Client: My target is a bacterial HTH LytTR-type domain-containing protein, and I have an 89-residue minibinder for it.

Target: MNIFEYTFRMLEVHTKEGVYYQQAKISECLEKMRPYGFAMPHKSFVVNLDQVRGIKGYEITMMDGSVLPLSQKKGKAFREELNLFLAGRL

Starting binder: PDKVIIKVFFGDEEVASFELDADTAKEDFKRLAREAGKESPSLKRLFEDEGEQFDELSKGLSSSEIIKLLIQFGIPGAVALLANYISNQ

Where does the binder sit?

Consultant: Its first strand pairs with the target's strand at Glu12 and His14. Its second and third helices cover a patch including target Met33, Tyr36 and Phe38, beside the polar Asn48, Asp50 and Gln51. All structures and outcomes here are predictions, not measurements. Each variant is compared with the template, the best design so far.

Client: What about tyrosine in place of Phe9, aspartate in place of Leu46 and glutamate in place of Asp49?

Consultant: Predicted binding is weaker, with no reliable pose. In the template, binder Phe9 rests on target Glu12, while Leu46 and Asp49 meet target Tyr36. A charge against that ring may be costly, but no mutation is isolated.

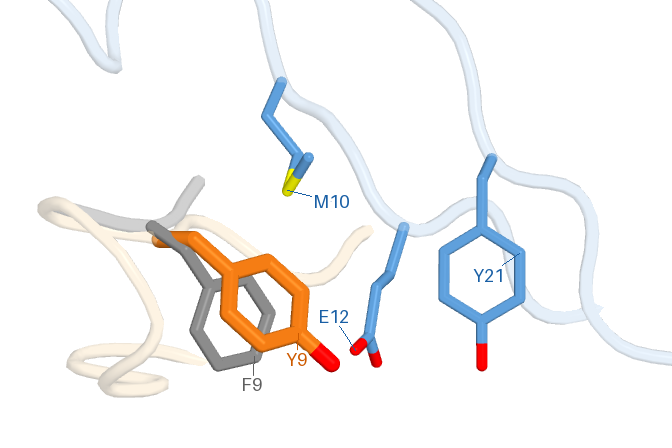
Tyrosine in place of Phe9, overlaid on the template's pose near target Met10, Glu12 and Tyr21, with the old side chain gray, the new orange and target residues blue. Each close-up shows one of several predicted models, with close polar atoms joined by dashes; a bond that most other predictions lack is treated as absent in the text.

Client: And aspartate in place of Ser40, with asparagine in place of Gln89?

Consultant: This is expected to reduce affinity, and the pose is uncertain. Binder Gln89 only grazes the target, whereas the loop residue Ser40 hydrogen-bonds to target Asn48 and Asp50. An aspartate there could repel Asp50.

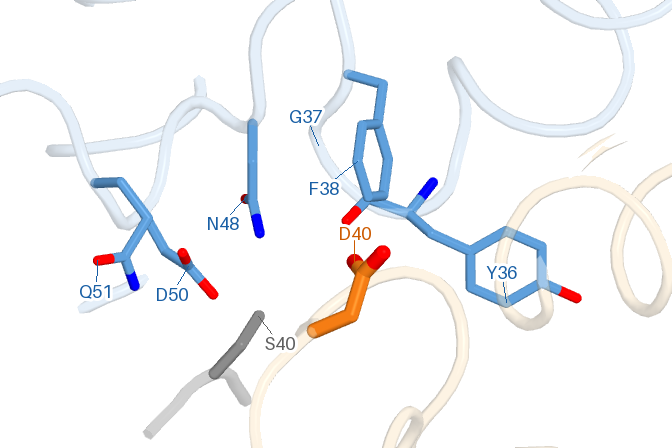
Aspartate in place of Ser40, overlaid on the template's pose near target Asn48 and Asp50.

Client: Leucine in place of Phe10, and glycine in place of Ala33?

Consultant: Predicted affinity is essentially unchanged, so the template stays. Binder Phe10 lies against target Ile3, while leucine just brushes Thr7, suggesting the ring is dispensable. Binder position 33 makes no lasting contact either way.

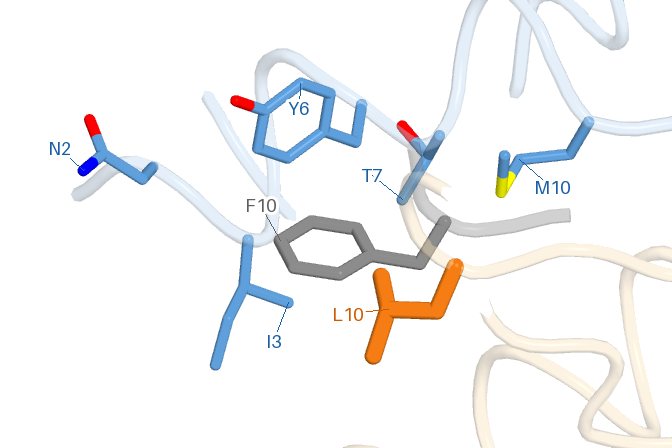
Leucine in place of Phe10, near target Ile3 and Thr7.

Client: How about glycine in place of Asp2 and leucine in place of Pro41?

Consultant: Weaker binding is predicted, without a dependable pose. Glycine cannot keep binder Asp2's salt bridge to target Lys16. Binder Pro41 hardly reaches target Asp50, but its rigidity may shape the start of the second helix.

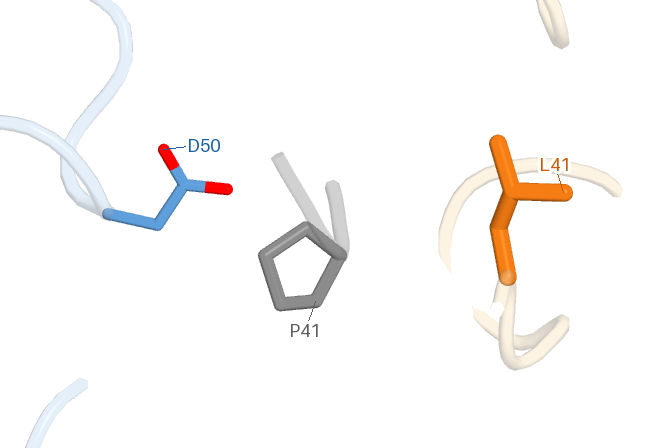
Leucine in place of Pro41, overlaid on the template's pose beside target Asp50.

Client: Tyrosine in place of Asp2, with glutamine in place of Ile71?

Consultant: Expected affinity stays about level, and neither mutation is kept. Binder Tyr2 trades the salt bridge for packing against target Lys16 and Glu17 and a hydrogen bond to Glu17. Binder Gln71 leans on target Val13 as isoleucine does. The salt bridge appears replaceable.

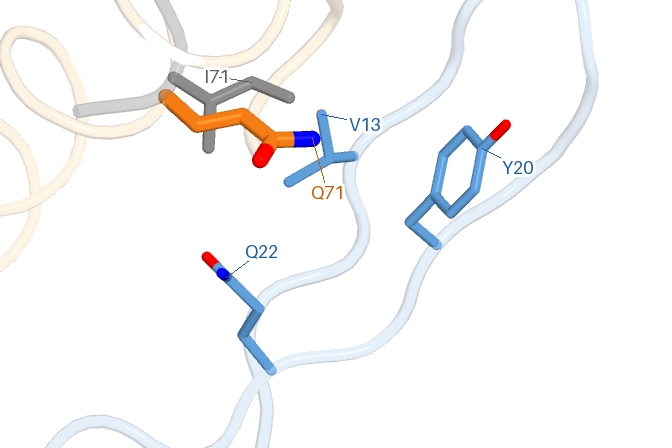
Glutamine in place of Ile71, near target Val13, Tyr20 and Gln22.

Client: What of asparagine in place of Ser42, methionine in place of Leu46 and histidine in place of Tyr85?

Consultant: Predicted binding is much stronger, and this variant becomes the template. Binder Ser42, in the second helix, already hydrogen-bonds to target Asn48, Asp50 and the Tyr36 backbone. Asparagine's longer amide also reaches the backbone of target Gly37 and packs against Phe85. Flexible binder Met46 keeps the contact with target Tyr36 and adds Met33, while binder His85 makes no stable contact. A fuller fit at 42 and 46 is plausible, though the credit cannot be divided.

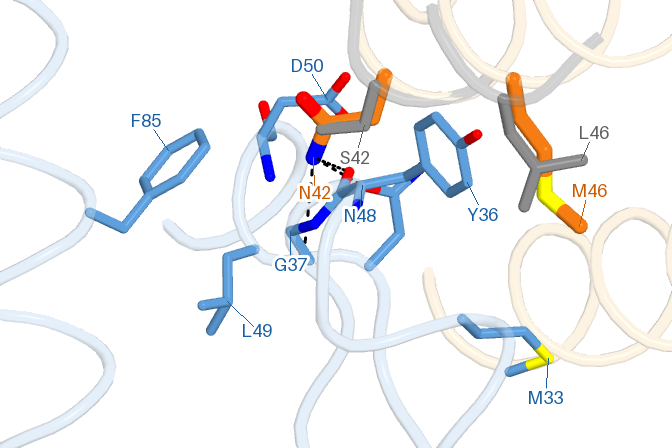
Asparagine in place of Ser42 and methionine in place of Leu46, near target Met33, Tyr36, Gly37 and Asp50.

Client: Leucine in place of Ile5, asparagine in place of Ser40 and valine in place of Arg45?

Consultant: These are expected to reduce affinity sharply, and no trustworthy pose emerges. Binder Ile5 pairs with target His14 through its backbone, which leucine could also do. Altering Ser40's hydrogen bonds, or Arg45's hold on the ring and backbone of target Tyr36, seems more disruptive.

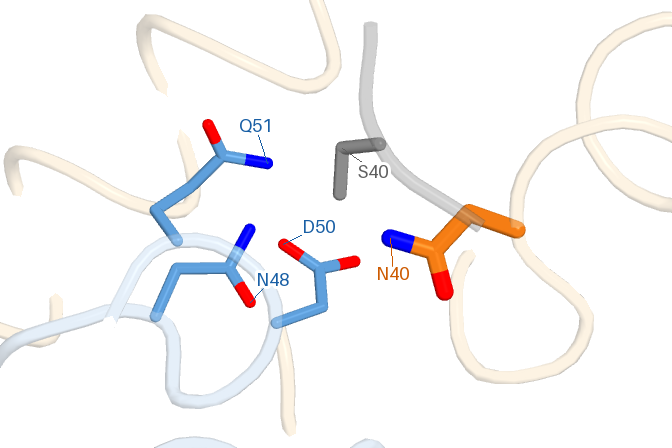
Asparagine in place of Ser40, overlaid on the template's pose near target Asn48, Asp50 and Gln51.

Client: Aspartate in place of Gly11, and arginine in place of Asn88?

Consultant: Predicted binding hardly moves, so the template stands. Near the end of the binder's third helix, Arg88 hydrogen-bonds to target Gln51, where asparagine simply packs. Binder Asp11 loses glycine's faint contact with target Met1 and Thr7.

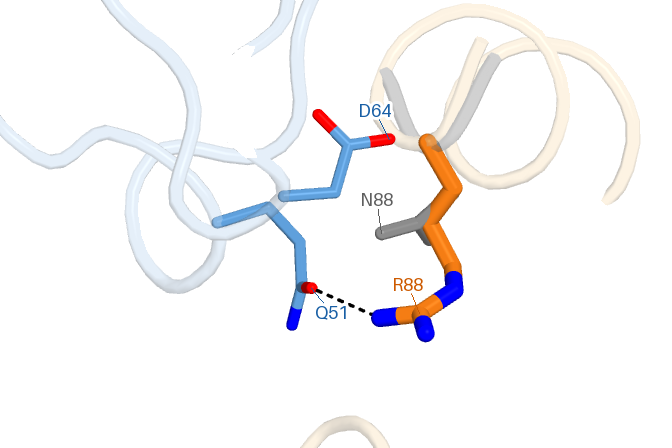
Arginine in place of Asn88, near target Gln51 and Asp64.

Client: Suppose we pair leucine in place of Phe10 with asparagine in place of Ser40?

Consultant: Predicted binding is far weaker. Binder Leu10 shifts from target Met1 and Ile3 to Tyr6, and Asn40 loses serine's hydrogen bonds to target Asn48 and Asp50. Nearby, binder Glu39 lets go of target Gln51, and Asn42 of Gly37. Since Leu10 is tolerated in an earlier variant, the likelier cause is a larger residue 40 unsettling this network.

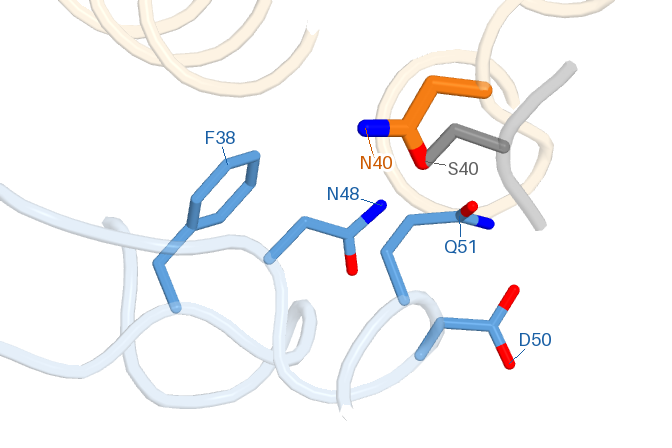
Asparagine in place of Ser40, near target Phe38, Asn48 and Asp50.

Client: Glycine in place of Pro41, with valine in place of Asn42?

Consultant: Expected affinity drops steeply, and the binder's placement is unresolved. In the template, Pro41 rests on target Asp50 and Asn42 bonds to the Tyr36 and Gly37 backbone. Valine's side chain cannot form hydrogen bonds, and glycine may loosen the helix start.

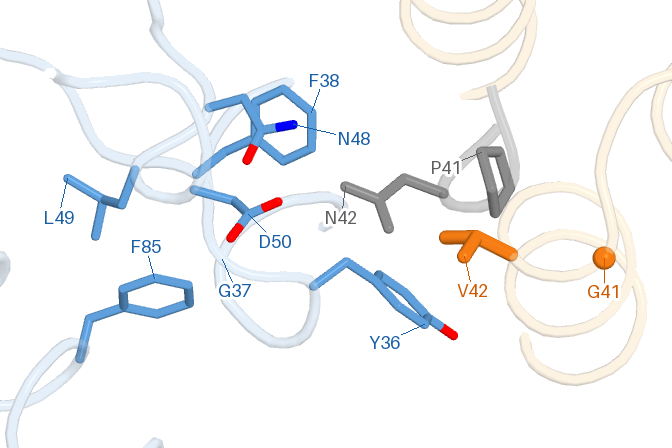
Valine in place of Asn42 and glycine in place of Pro41, overlaid on the template's pose near target Tyr36, Gly37 and Asp50.

Client: And glutamine in place of Val4, with isoleucine in place of Ser40?

Consultant: Much weaker binding is predicted, with no credible pose. Binder Val4 only skims the target's strand around His14. Isoleucine at 40 is bulkier than serine and lacks its hydroxyl for target Asn48 and Asp50, making it the likelier cause.

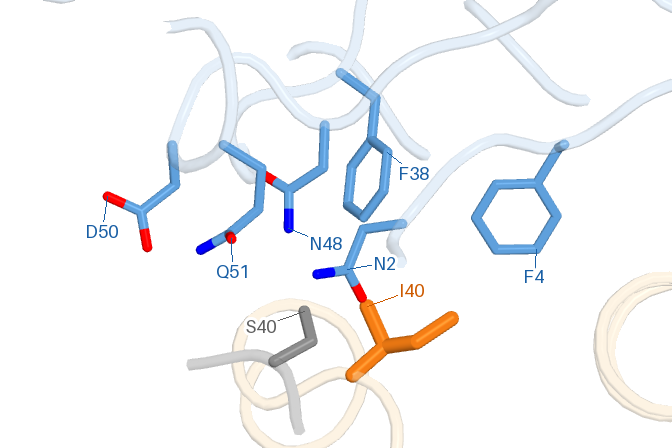
Isoleucine in place of Ser40, near target Asn48, Asp50 and Gln51.

Client: Tryptophan in place of Phe9, together with leucine in place of Phe10?

Consultant: The pair is expected to enhance affinity, and both enter the template. Binder Trp9 keeps phenylalanine's backbone pairing with target Met10 and its packing on Met10 and Glu12. It adds a hydrogen bond to Glu12, something an indole nitrogen can offer and a phenyl ring cannot. Binder Leu10 moves to target Phe4. The new bond may explain the gain, though tryptophan is not tested alone.

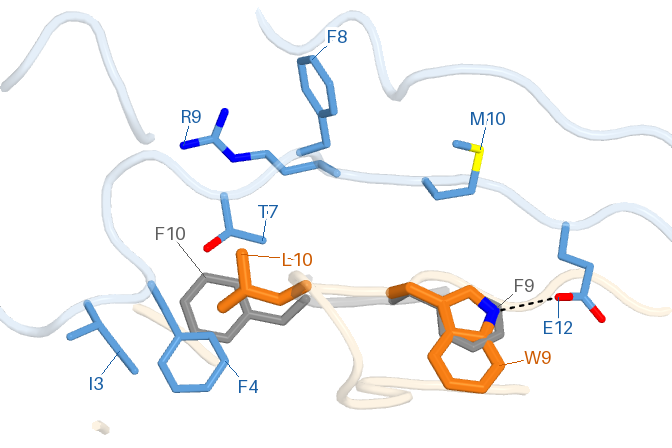
Tryptophan in place of Phe9 and leucine in place of Phe10, near target Phe4, Met10 and Glu12.

Client: What about phenylalanine in place of Leu43, arginine in place of Asp49 and glutamine in place of Asn88?

Consultant: Predicted affinity falls a long way. Binder Phe43 still meets target Phe38, but binder Ala83 loses Phe38 and Val46, perhaps displaced by the larger ring. Binder Arg49 lacks aspartate's hydrogen bond to target Tyr36, although Glu50 gains one, and Gln88 leaves target Gln51. Any of these could contribute.

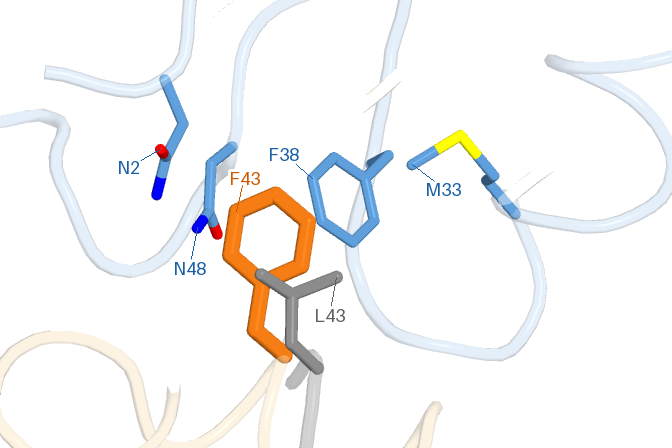
Phenylalanine in place of Leu43, near target Met33, Phe38 and Asn48.

Client: Serine in place of Asp12, glutamine in place of Ser40 and asparagine in place of Gln72?

Consultant: This variant is expected to reduce affinity greatly. Binder positions 12 and 72 have little or no target contact, before or after. Gln40 keeps the bond to target Asn48 but loses Asp50, while binder Asn42 loses Gly37, Phe85 and its backbone bond to Asp50. Polarity alone seems insufficient at 40; size probably matters too.

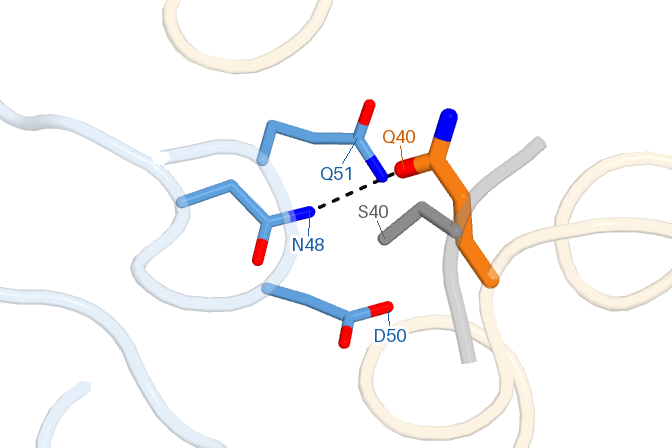
Glutamine in place of Ser40, near target Asn48, Asp50 and Gln51.

Client: Isoleucine in place of Val8, with arginine in place of Asn88?

Consultant: Stronger binding is predicted, and the template takes both. Binder Ile8 sits against target Leu11 as valine does, with slightly more hydrophobic bulk. Arg88 adds a hydrogen bond to the packing on target Gln51, and binder Glu50 gains a salt bridge to target Lys32. Arg88 brings no net gain alongside Asp11 earlier, so it cannot simply take the credit.

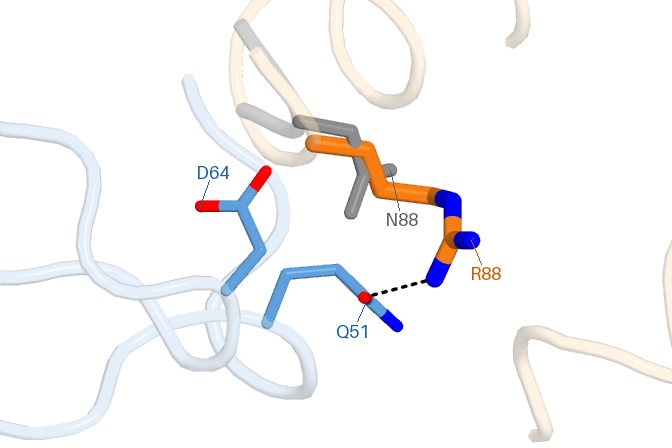
Arginine in place of Asn88, beside target Gln51 and Asp64.

Client: Lysine in place of Pro76, and alanine in place of Arg88?

Consultant: Predicted binding is considerably weaker. Binder Pro76, in the third helix, nestles against target Cys29 and Lys32, whereas lysine scarcely reaches Lys32 and may be repelled by it. Ala88 gives up target Gln51, and binder Met46 loses target Met33. Both mutations remove contacts, so either could be responsible.

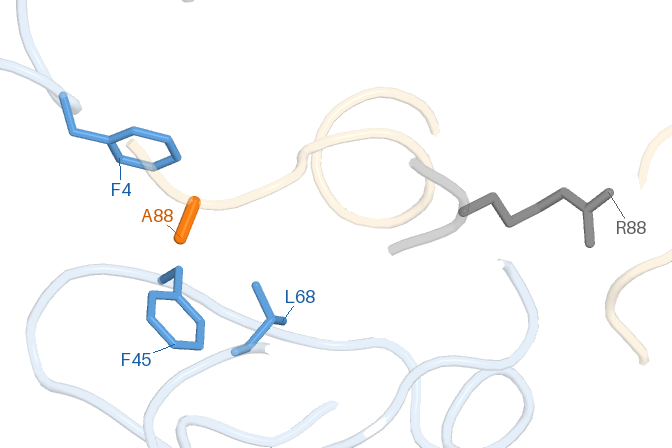
Alanine in place of Arg88, with the template overlaid on the variant's pose, near target Phe4, Phe45 and Leu68.

Client: Leucine in place of Asn42, phenylalanine in place of Arg45 and histidine in place of Gln89?

Consultant: A large loss of affinity is predicted, and the pose is in doubt. Hydrophobic side chains cannot reproduce the hydrogen bonds of binder Asn42 and Arg45 to the target backbone around Tyr36. Binder Gln89 bonds to target Ser66 through its backbone, so its replacement may matter less.

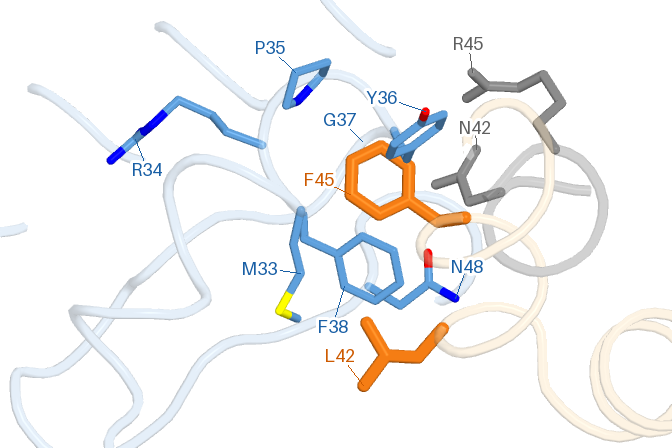
Leucine in place of Asn42 and phenylalanine in place of Arg45, overlaid on the template's pose near target Tyr36, Gly37 and Asn48.

Client: Which design comes out best overall?

Consultant: The current template, carrying Ile8, Trp9, Leu10, Asn42, Met46, His85 and Arg88. Its modelled interface is confident, and its predicted binding is much stronger than the starting binder's.

Final binder: PDKVIIKIWLGDEEVASFELDADTAKEDFKRLAREAGKESPNLKRMFEDEGEQFDELSKGLSSSEIIKLLIQFGIPGAVALLANHISRQ

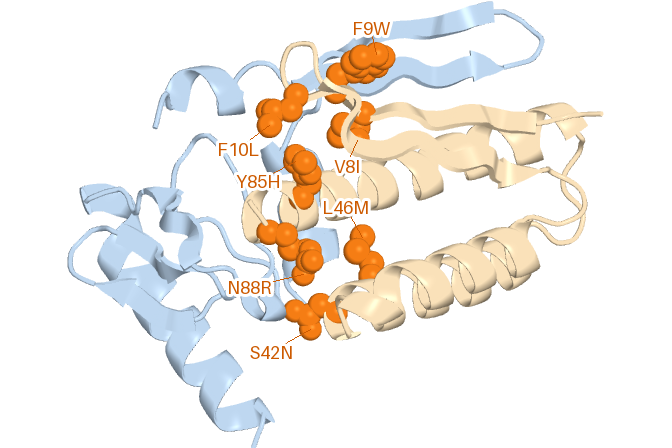
The final complex, with the target pale blue, the binder pale orange and side chains that differ from the start as orange spheres.

Client: So what does this target want from a binder?

Consultant: The predictions favor compact hydrogen-bonding residues around target Asn48, Asp50 and the Tyr36–Gly37 backbone: serine at binder position 40 and asparagine at 42, with proline between them. Around target Met33, Tyr36 and Phe38, they favor binder Leu43 and Met46 for hydrophobic packing, with Arg45 and Asp49 supplying hydrogen bonds.

Along the paired strands, they favor a branched hydrophobic residue at binder position 8 against target Leu11, and tryptophan at 9 beside Glu12. In the third helix, they favor Pro76 against target Cys29 and Lys32, and Arg88 reaching Gln51.

They disfavor anything larger than serine at binder position 40, hydrophobic replacements at 42 or 45, aspartate at 46, added bulk at 43 and lysine at 76. Because these mutations all come in combinations, each preference is an inference, best supported at position 40.